# Side-chain replacements in a nanobody against V-type ATP synthase subunit F

A phenylalanine on a β-strand is the only aromatic residue in the site examined here, on subunit F of a V-type ATP synthase from Spirochaetota. The rest of the site is a mix of aliphatic, polar and charged residues in strand, helix and loop segments.

The target sequence is: MSNENSSISSSTILSQVAVIGDQDTVVGFKAIGFDTFILEKKEGEDPSIMANKIISILRKSYKIIYITESLYMLAENEIEQYLANKPYPILTIVPSSSSQKNIAFDSMKKLVERALGGSFF

The binder is a 118-residue nanobody (VHH) that starts as: QVQLVQSGGGLVQAGGSLRLSCAASVRIDSINFIGWYRQAPGKQRELVADISNDGETDYADSGKGRFTISRDNAKNTVYLQMNRLKPEDTAVYYCHAFSYGDSPIDAWGQGTQVTVSS

Computed backbone of the complex, before any changes:
């Protein structure tokens, strides 16, 4: 990954990148310029509804999609079945803000910095 | 709040056709996804088809090639045309509207029964 030779415009790359997560997690990625999809688990809702919402987003033409760990785990089987034998989107799991109290904030910051192309590396 | 009003269900012979309608209380070009789920007795609610605000459509395998989703922005209405209906298509069909971001929408219609007799 070249830090110094970003010949592709940042806005073009970021328009091909999305993040799926809870409100608190996605707000940081929105500030970077990613398309954001806020999905919150609802008490008593059939898990298949959440899975279908996630799959609907995966069908969009993004190249890279970040998804919070909690949402990925809810729909893991459906996601992996959908993605089988597809080159895109490339799905990357990120820690959610709700789990940051138990997981290092440094990992979340590095994912955000990496998404910016490094501070544009 | 977004209201979704459904119509067009009913009883039909196998091989027949039905068109389901879902009218929204807000402009549908501002809703990211509108579509239909269905729920047969004793089964979980499953996606049938949806259409995005940019016109992309998606269909579950069970209805692919037989069902067509479309929208009419002037009437704030989304349609599901169901052709060559089978008894297995018997279910309650629910319209669902979903939007993300700063003004989220997650709304369901009242449900309409579709019954396909042999």
């Amino acid at each position: 990954m070249s830090n110094e030779n970003s010949s592709i415009s940042s806005s073009t790359i970021l328009s091909q990148v999305a993040v799926i997560g809870d409100q608190d997690t996605v707000v940081g990625f929105k500030a970077i310029g990613f398309d954001t999809f806020i999905l919150e688990k609802k008490e008593g809702e059939d898990p298949s509804i959440m899975a279908n919402k996630i799959i609907s987003i995966l069908r969009k033409s993004y190249k890279i999609i970040y998804i919070t760990e909690s949402l990925y785990m809810l729909a893991e089987n459906e996601i992996e079945q959908y993605l089988a034998n597809k080159p895109y989107p490339i799905l990357t799991i990120v820690p959610s803000s709700s789990s940051q109290k138990n997981i290092a904030f440094d990992s979340m910051k590095k994912l955000v910095e990496r998404a910016l192309g490094g501070s544009f590396f | 709040q977004v209201q979704l009003v459904q119509s067009g269900g009913g009883l039909v012979q196998a091989g027949g056709s039905l068109r389901l309608s879902c009218a929204a209380s807000v402009r549908i070009d501002s809703i990211n996804f509108i579509g239909w789920y269905r729920q047969a007795p004793g089964k979980q609610r499953e996606l049938v088809a949806d259409i995005s605000n940019d016109g992309e459509t998606d269909y579950a395998d069970s209805g692919k090639g037989r069902f067509t989703i479309s929208r009419d922005n002037a009437k704030n209405t989304v349609y599901l045309q169901m052709n060559r209906l089978k008894p297995e298509d018997t279910a309650v069909y629910y319209c669902h509207a979903f939007s993300y971001g700063d003004s989220p929408i997650d709304a369901w219609g009242q449900g309409t029964q579709v019954t396909v007799s042999s």

Residues are numbered sequentially along each chain, without an antibody numbering scheme. All structures and effects on binding reported here are computational predictions, not experimental measurements. Each step alters the working design, meaning the best design so far, and is compared with it. The starting nanobody cannot be placed reliably on the target.

## 1. Glu56Asp and Phe98Pro

The nanobody with Glu56Asp in CDR2 and Phe98Pro in CDR3 is expected to be a weaker binder than the starting design. One replacement shortens an acidic side chain, and the other exchanges an aromatic residue for one that restricts the backbone. Neither design has a dependable binding mode, so contacts cannot explain the result or assign it to either replacement. The pair is dropped.

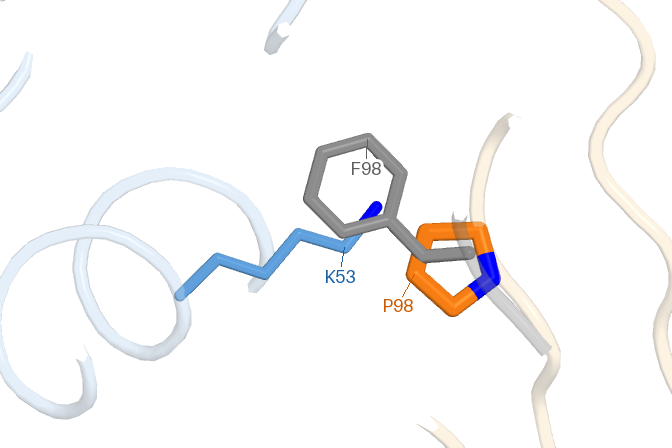
Binder Phe98Pro near target Lys53, with the old binder laid onto the new pose, the old side chain in gray, the new one in orange and the target residue in blue. Throughout, dashed lines are the polar contacts of just the one model drawn; the description keeps to bonds found in a majority of the models.

## 2. Asp50Thr and Tyr100Phe

Combining Asp50Thr in CDR2 with Tyr100Phe in CDR3 is predicted to be harmful. The binder gives up a negative charge at position 50 and a ring hydroxyl at position 100. Either group could make polar contacts, but the pose remains uncertain and their effects cannot be separated. Neither replacement is kept.

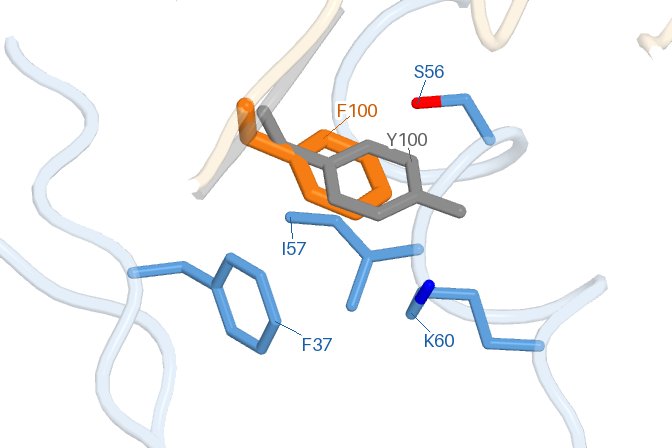
Binder Tyr100Phe with target Phe37, Ser56, Ile57 and Lys60, the old binder superimposed on the new pose.

## 3. Tyr100Val

With Tyr100Val, computed binding stays about the same. A large aromatic side chain in CDR3 becomes a small branched one. Because neither version settles on the target, this says little about what the tyrosine could do in a well-formed interface. The working design retains Tyr100.

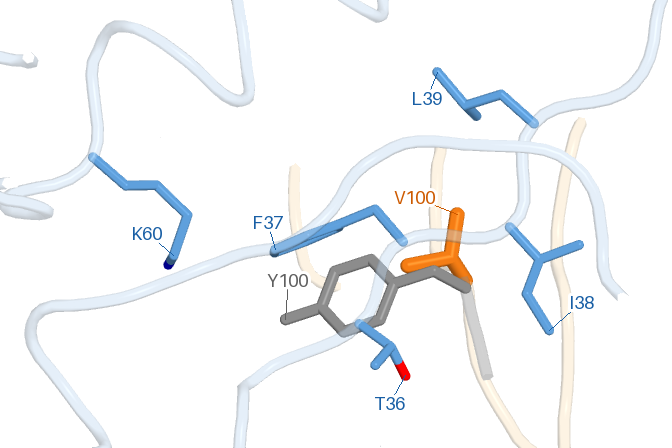
Binder Tyr100Val with target Thr36, Phe37, Ile38, Leu39 and Lys60.

## 4. Asp50Gly

Asp50Gly is expected to reduce affinity and is not adopted. Glycine removes the CDR2 carboxylate and gives the backbone more freedom. The cost could come from either change, and there are no reliable contacts to distinguish them.

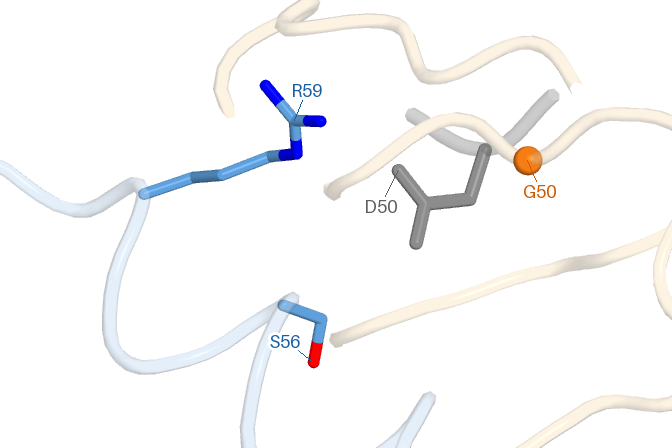
Binder Asp50Gly beside target Ser56 and Arg59.

## 5. Glu56Thr

Glu56Thr is predicted to be harmless, though it brings no advantage. This CDR2 position loses its charge and becomes shorter and branched, while the binder's placement stays unresolved. The glutamate remains in the working design.

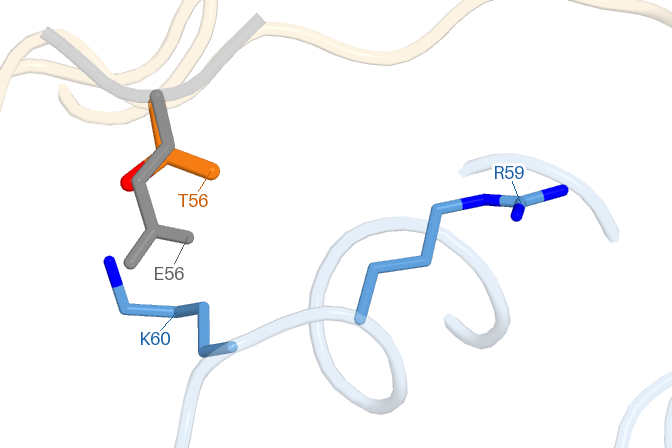
Binder Glu56Thr near target Arg59 and Lys60.

## 6. Asp50Gly and Gly101Thr

When Asp50Gly is paired with Gly101Thr, computed binding goes down. Threonine adds a side chain at a flexible point in CDR3, and the complex is still poorly defined. Asp50Gly alone is already a predicted loss, so Gly101Thr evidently fails to rescue it, although its own effect is unknown. Both are discarded.

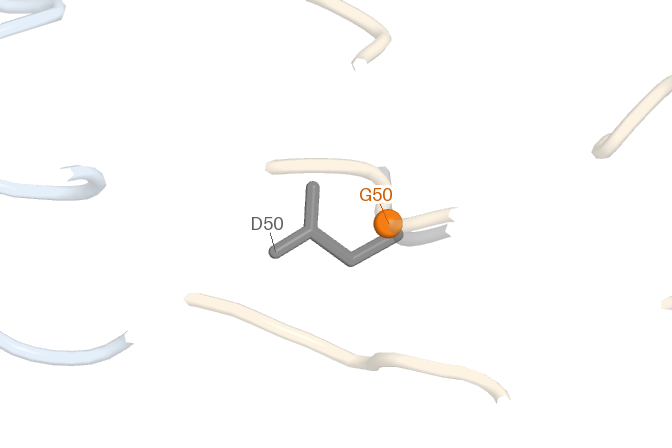
Binder Asp50Gly, with the old binder laid onto the new pose and no target residue close enough to draw.

## 7. Phe98Tyr

Phe98Tyr leaves predicted affinity essentially unchanged. The added hydroxyl gives this CDR3 ring a way to form hydrogen bonds, but no trustworthy pose emerges. The working design keeps phenylalanine.

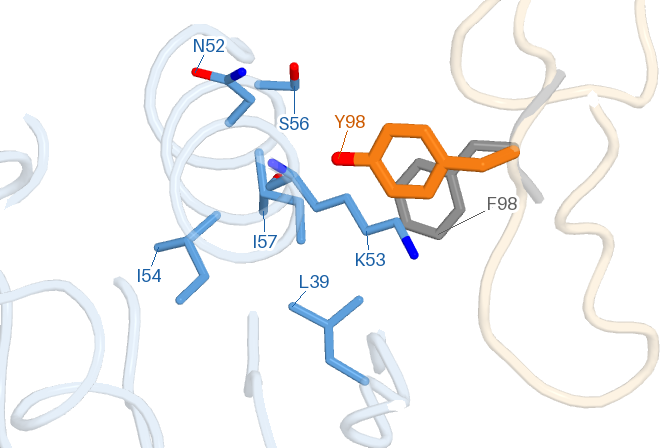
Binder Phe98Tyr among target Leu39, Asn52, Lys53, Ser56 and Ile57.

## 8. Asp54Thr and Tyr100Val

Asp54Thr in CDR2 together with Tyr100Val in CDR3 gives a predicted loss, and the pair is set aside. Tyr100Val alone makes little difference, which points to removal of the binder's Asp54 or to the combination. The modelled complexes are too uncertain to identify a lost contact.

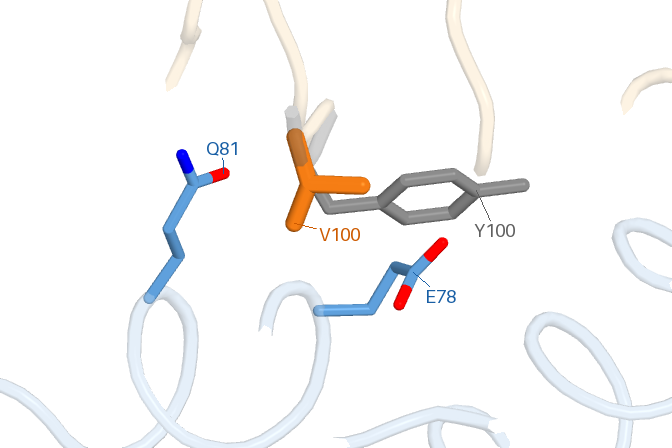
Binder Tyr100Val near target Glu78 and Gln81, with the old binder overlaid on the new pose.

## 9. Glu56Gln

The Glu56Gln variant is expected to bind about as well as the working design and is not carried forward. Glutamine keeps the length of this CDR2 side chain while removing its charge. As with threonine, the charge seems to matter little in a binder that has no settled orientation.

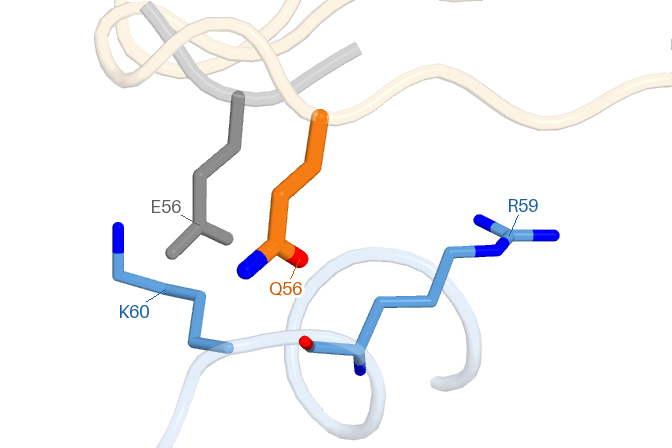
Binder Glu56Gln alongside target Arg59 and Lys60.

## 10. Asp54Glu

Asp54Glu is predicted to be neutral, and the aspartate stays. The CDR2 carboxylate is preserved on a longer side chain. Alongside step 8, this is compatible with a preference for negative charge here, but the evidence is weak without a defined pose.

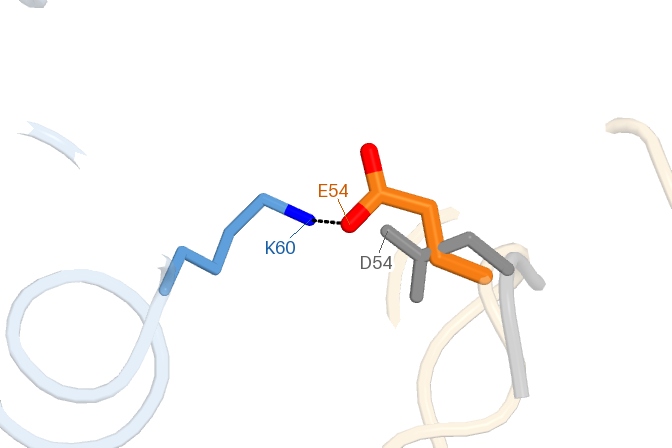
Binder Asp54Glu near target Lys60.

## 11. Asn53Asp

Asn53Asp in CDR2 is expected to enhance affinity. The nanobody now takes a well-defined position, in which its Asp53 forms a salt bridge with target Lys60, a loop residue just beyond the helix. Asparagine and aspartate are almost the same size and shape, so the new negative charge is the likely cause. It complements a region where target Arg59 and Lys60 are neighbours. Asn53Asp enters the working design.

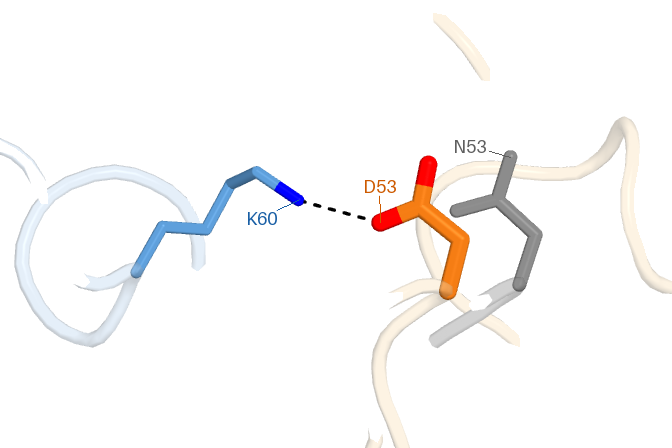
Binder Asn53Asp beside target Lys60.

## 12. Phe33Leu and Phe98Leu

With Phe33Leu in CDR1 and Phe98Leu in CDR3, computed binding goes down sharply. In the working design, binder Phe33 rests against target Ser56, Ile57 and Lys60, while binder Phe98 lies against target Leu39 and Lys53. Leucine keeps the hydrophobic character but has a different shape from a flat ring, and the variant loses its defined pose. Disrupted packing is a plausible cause, though neither position can be singled out. The pair is rejected.

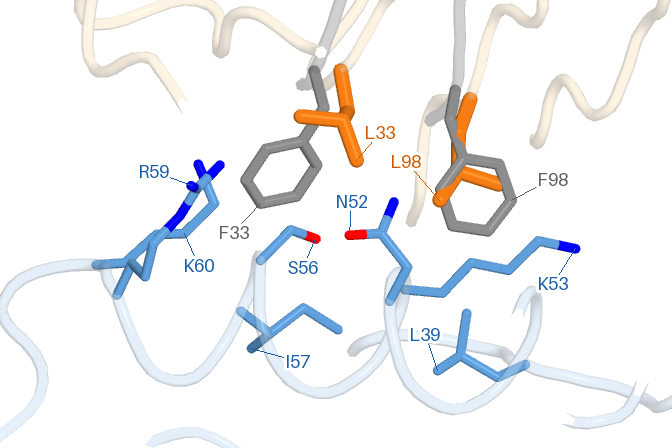
Binder Phe33Leu and Phe98Leu with target residues including Leu39, Lys53, Ser56, Ile57 and Lys60.

## 13. Asp106Met

Asp106Met in CDR3 produces a large predicted loss and is not kept. Binder Asp106 forms salt bridges with target Lys42 and Lys53, although it also lies close to the negatively charged target Glu45. Uncharged methionine cannot make these bridges, and the variant can no longer be placed reliably. Attraction to the lysines appears to outweigh any repulsion from the glutamate.

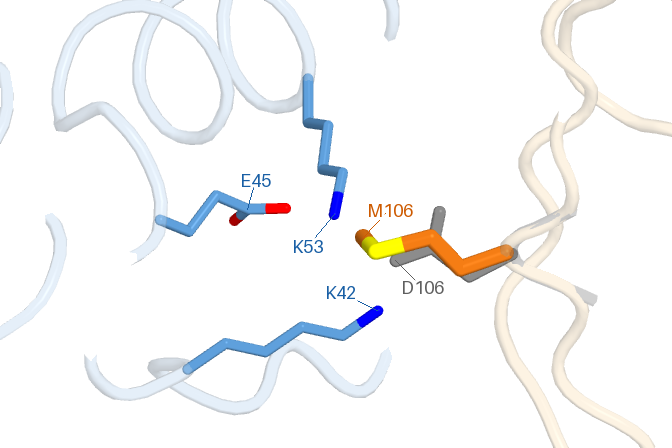
Binder Asp106Met with target Lys42, Glu45 and Lys53, the variant laid onto the earlier design's pose.

## 14. Ser52Leu

The Ser52Leu variant is expected to be a much stronger binder. Serine at this CDR2 position has no consistent partner on the target, whereas leucine packs against target Arg59. Arginine offers a hydrocarbon stem and a flat head group, both of which can support a nonpolar neighbour.

Binder Asp58 loses its salt bridge with the same arginine, so the new packing apparently more than compensates. Ser52Leu joins Asn53Asp in the working design.

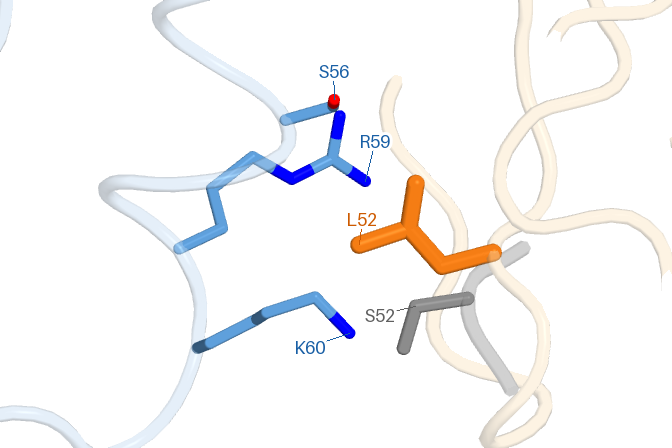
Binder Ser52Leu with target Ser56, Arg59 and Lys60.

## 15. Phe33Val and Phe98Pro

Phe33Val in CDR1 and Phe98Pro in CDR3 are together predicted to be helpful, and both are carried forward. The smaller residues keep the partners that the rings have in the preceding design: binder Val33 sits against target Ser56, and binder Pro98 against target Lys53.

The new contacts arise elsewhere. Binder Asn32 gains a hydrogen bond to target Lys60. Binder Tyr100 forms a backbone-to-backbone hydrogen bond with Ile38 in the target strand, and also bonds to the backbone of target Lys53. Meanwhile, binder Asp106 loses its salt bridge with target Lys42.

Reduced bulk and a more constrained CDR3 may let neighbouring residues seat better, but neither replacement is isolated. Smaller size alone is not a sufficient explanation, since the leucine pair in step 12 is a large predicted loss. Phe98Pro also belongs to the unfavorable pair in step 1. The benefit probably depends on the exact shapes or on the background, which now includes binder Leu52 and Asp53.

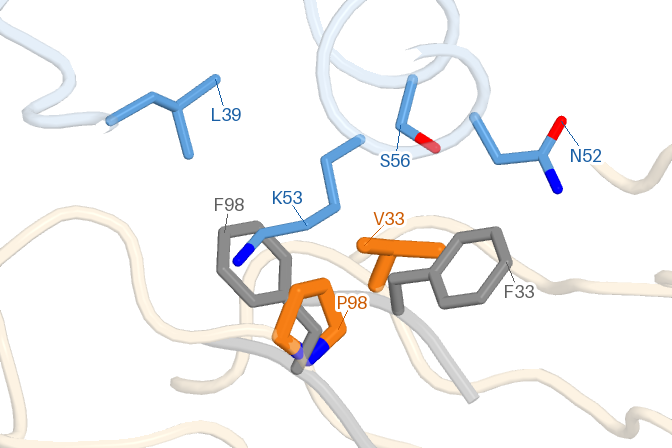
Binder Phe33Val and Phe98Pro with target Leu39, Asn52, Lys53 and Ser56.

## 16. Glu56Asp

Glu56Asp, now made alone, has almost no effect on computed binding. The CDR2 glutamate only grazes target Arg59, while aspartate forms a salt bridge with it. The bridge may add little because binder Asp50 already pairs with that arginine, or because the charges must shed water to meet. The working design keeps Glu56.

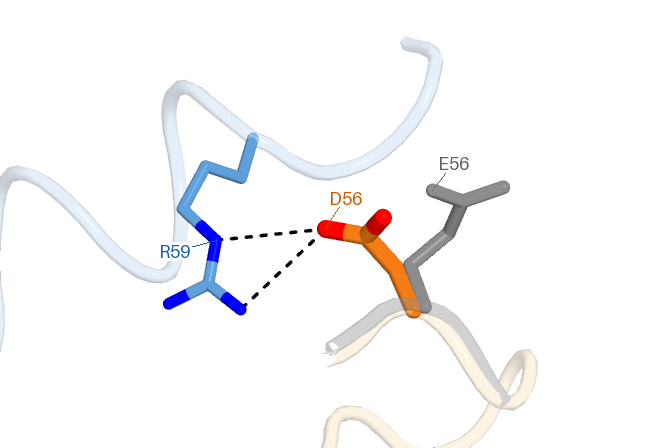
Binder Glu56Asp next to target Arg59.

## 17. Ser99Trp

Ser99Trp in CDR3 is expected neither to enhance nor to reduce affinity appreciably. Serine makes only marginal contact with target Ile38, Leu39 and Lys53. Tryptophan packs against target Phe37, Leu39, Lys53 and Ile57 and forms a hydrogen bond to the backbone of Ile38. In addition, binder Asn32 meets target Phe37, binder Pro104 meets target Ile38, and binder Asp102 forms a salt bridge with target Lys30.

However, binder Tyr100 loses its packing against target Phe37 and Leu39 and its backbone bond with Ile38. One aromatic residue seems to displace another from the same patch, which could explain the lack of net benefit. The replacement is not adopted.

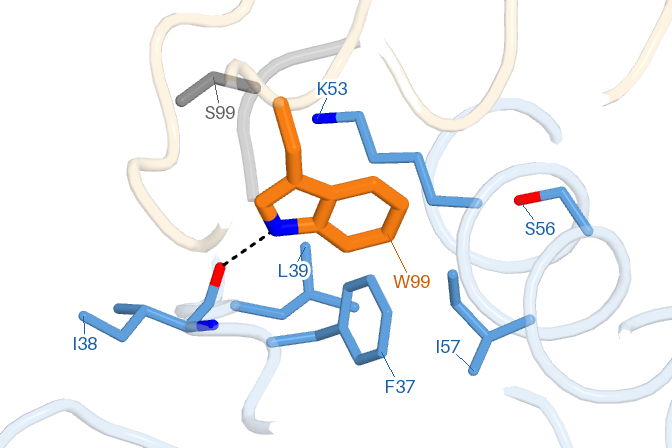
Binder Ser99Trp among target Phe37, Ile38, Leu39, Lys53, Ser56 and Ile57.

## 18. Asn32Gln and Leu52Asp

Asn32Gln in CDR1 with Leu52Asp in CDR2 is predicted to be very harmful. In the working design, binder Asn32 hydrogen-bonds to target Lys60 and binder Leu52 lies against target Arg59, whereas the variant has no dependable pose. Aspartate might seem a natural partner for arginine, but it removes the nonpolar surface introduced in step 14. The longer glutamine could also misplace its amide, so the cause cannot be assigned to either alone. Both are discarded.

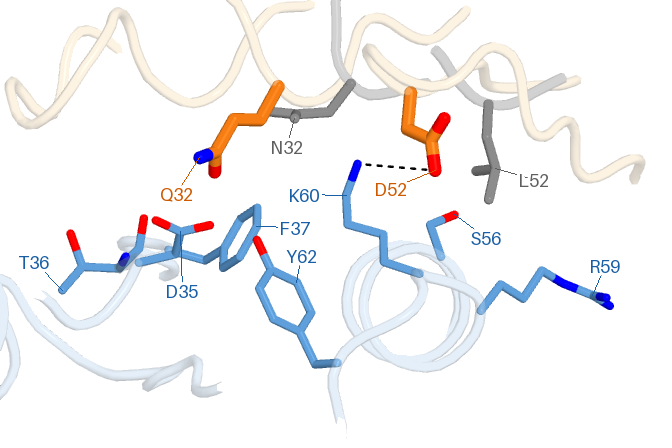
Binder Asn32Gln and Leu52Asp with target residues including Phe37, Ser56, Arg59 and Lys60.

## The resulting design and the target's preferences

The best design is the one from step 15, carrying Phe33Val, Ser52Leu, Asn53Asp and Phe98Pro. Its interface is modelled with confidence, and it is expected to be a much stronger binder than the starting nanobody.

Its sequence is: QVQLVQSGGGLVQAGGSLRLSCAASVRIDSINVIGWYRQAPGKQRELVADILDDGETDYADSGKGRFTISRDNAKNTVYLQMNRLKPEDTAVYYCHAPSYGDSPIDAWGQGTQVTVSS

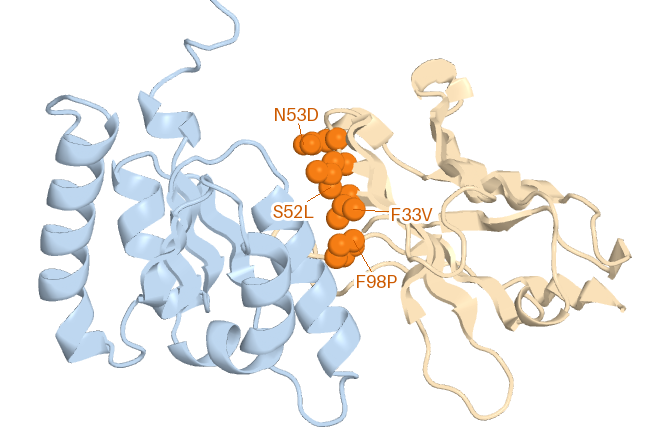
The whole final complex, with the target in pale blue, the binder in pale orange and the side chains that differ from the start as orange spheres.

The predictions favor acidic side chains facing the target's basic residues. Binder Asp50 pairs with target Arg59, binder Asp53 with target Lys60, and binder Asp106 with target Lys53. They also favor a nonpolar leucine at binder position 52 against target Arg59, with the short amide of binder Asn32 bonding to target Lys60 nearby.

In the favored model, the aromatic binder residue Tyr100 spans strand and helix, covering target Phe37, Leu39, Lys53 and Ile57 and bonding to the target backbone. Compact Val33 and Pro98 suit the binder as a pair in this setting. The framework contributes through Tyr37 and Trp108, which both lie against target Ile49, with the tyrosine also bonding to target Asn52, although neither is tested by replacement.

The predictions argue against removing the binder's acids at positions 50 and 106, placing leucine at both 33 and 98, or combining Gln32 with Asp52. They give no advantage to an extra salt bridge from position 56 or a tryptophan at 99, probably because both address parts of the target that the binder already engages.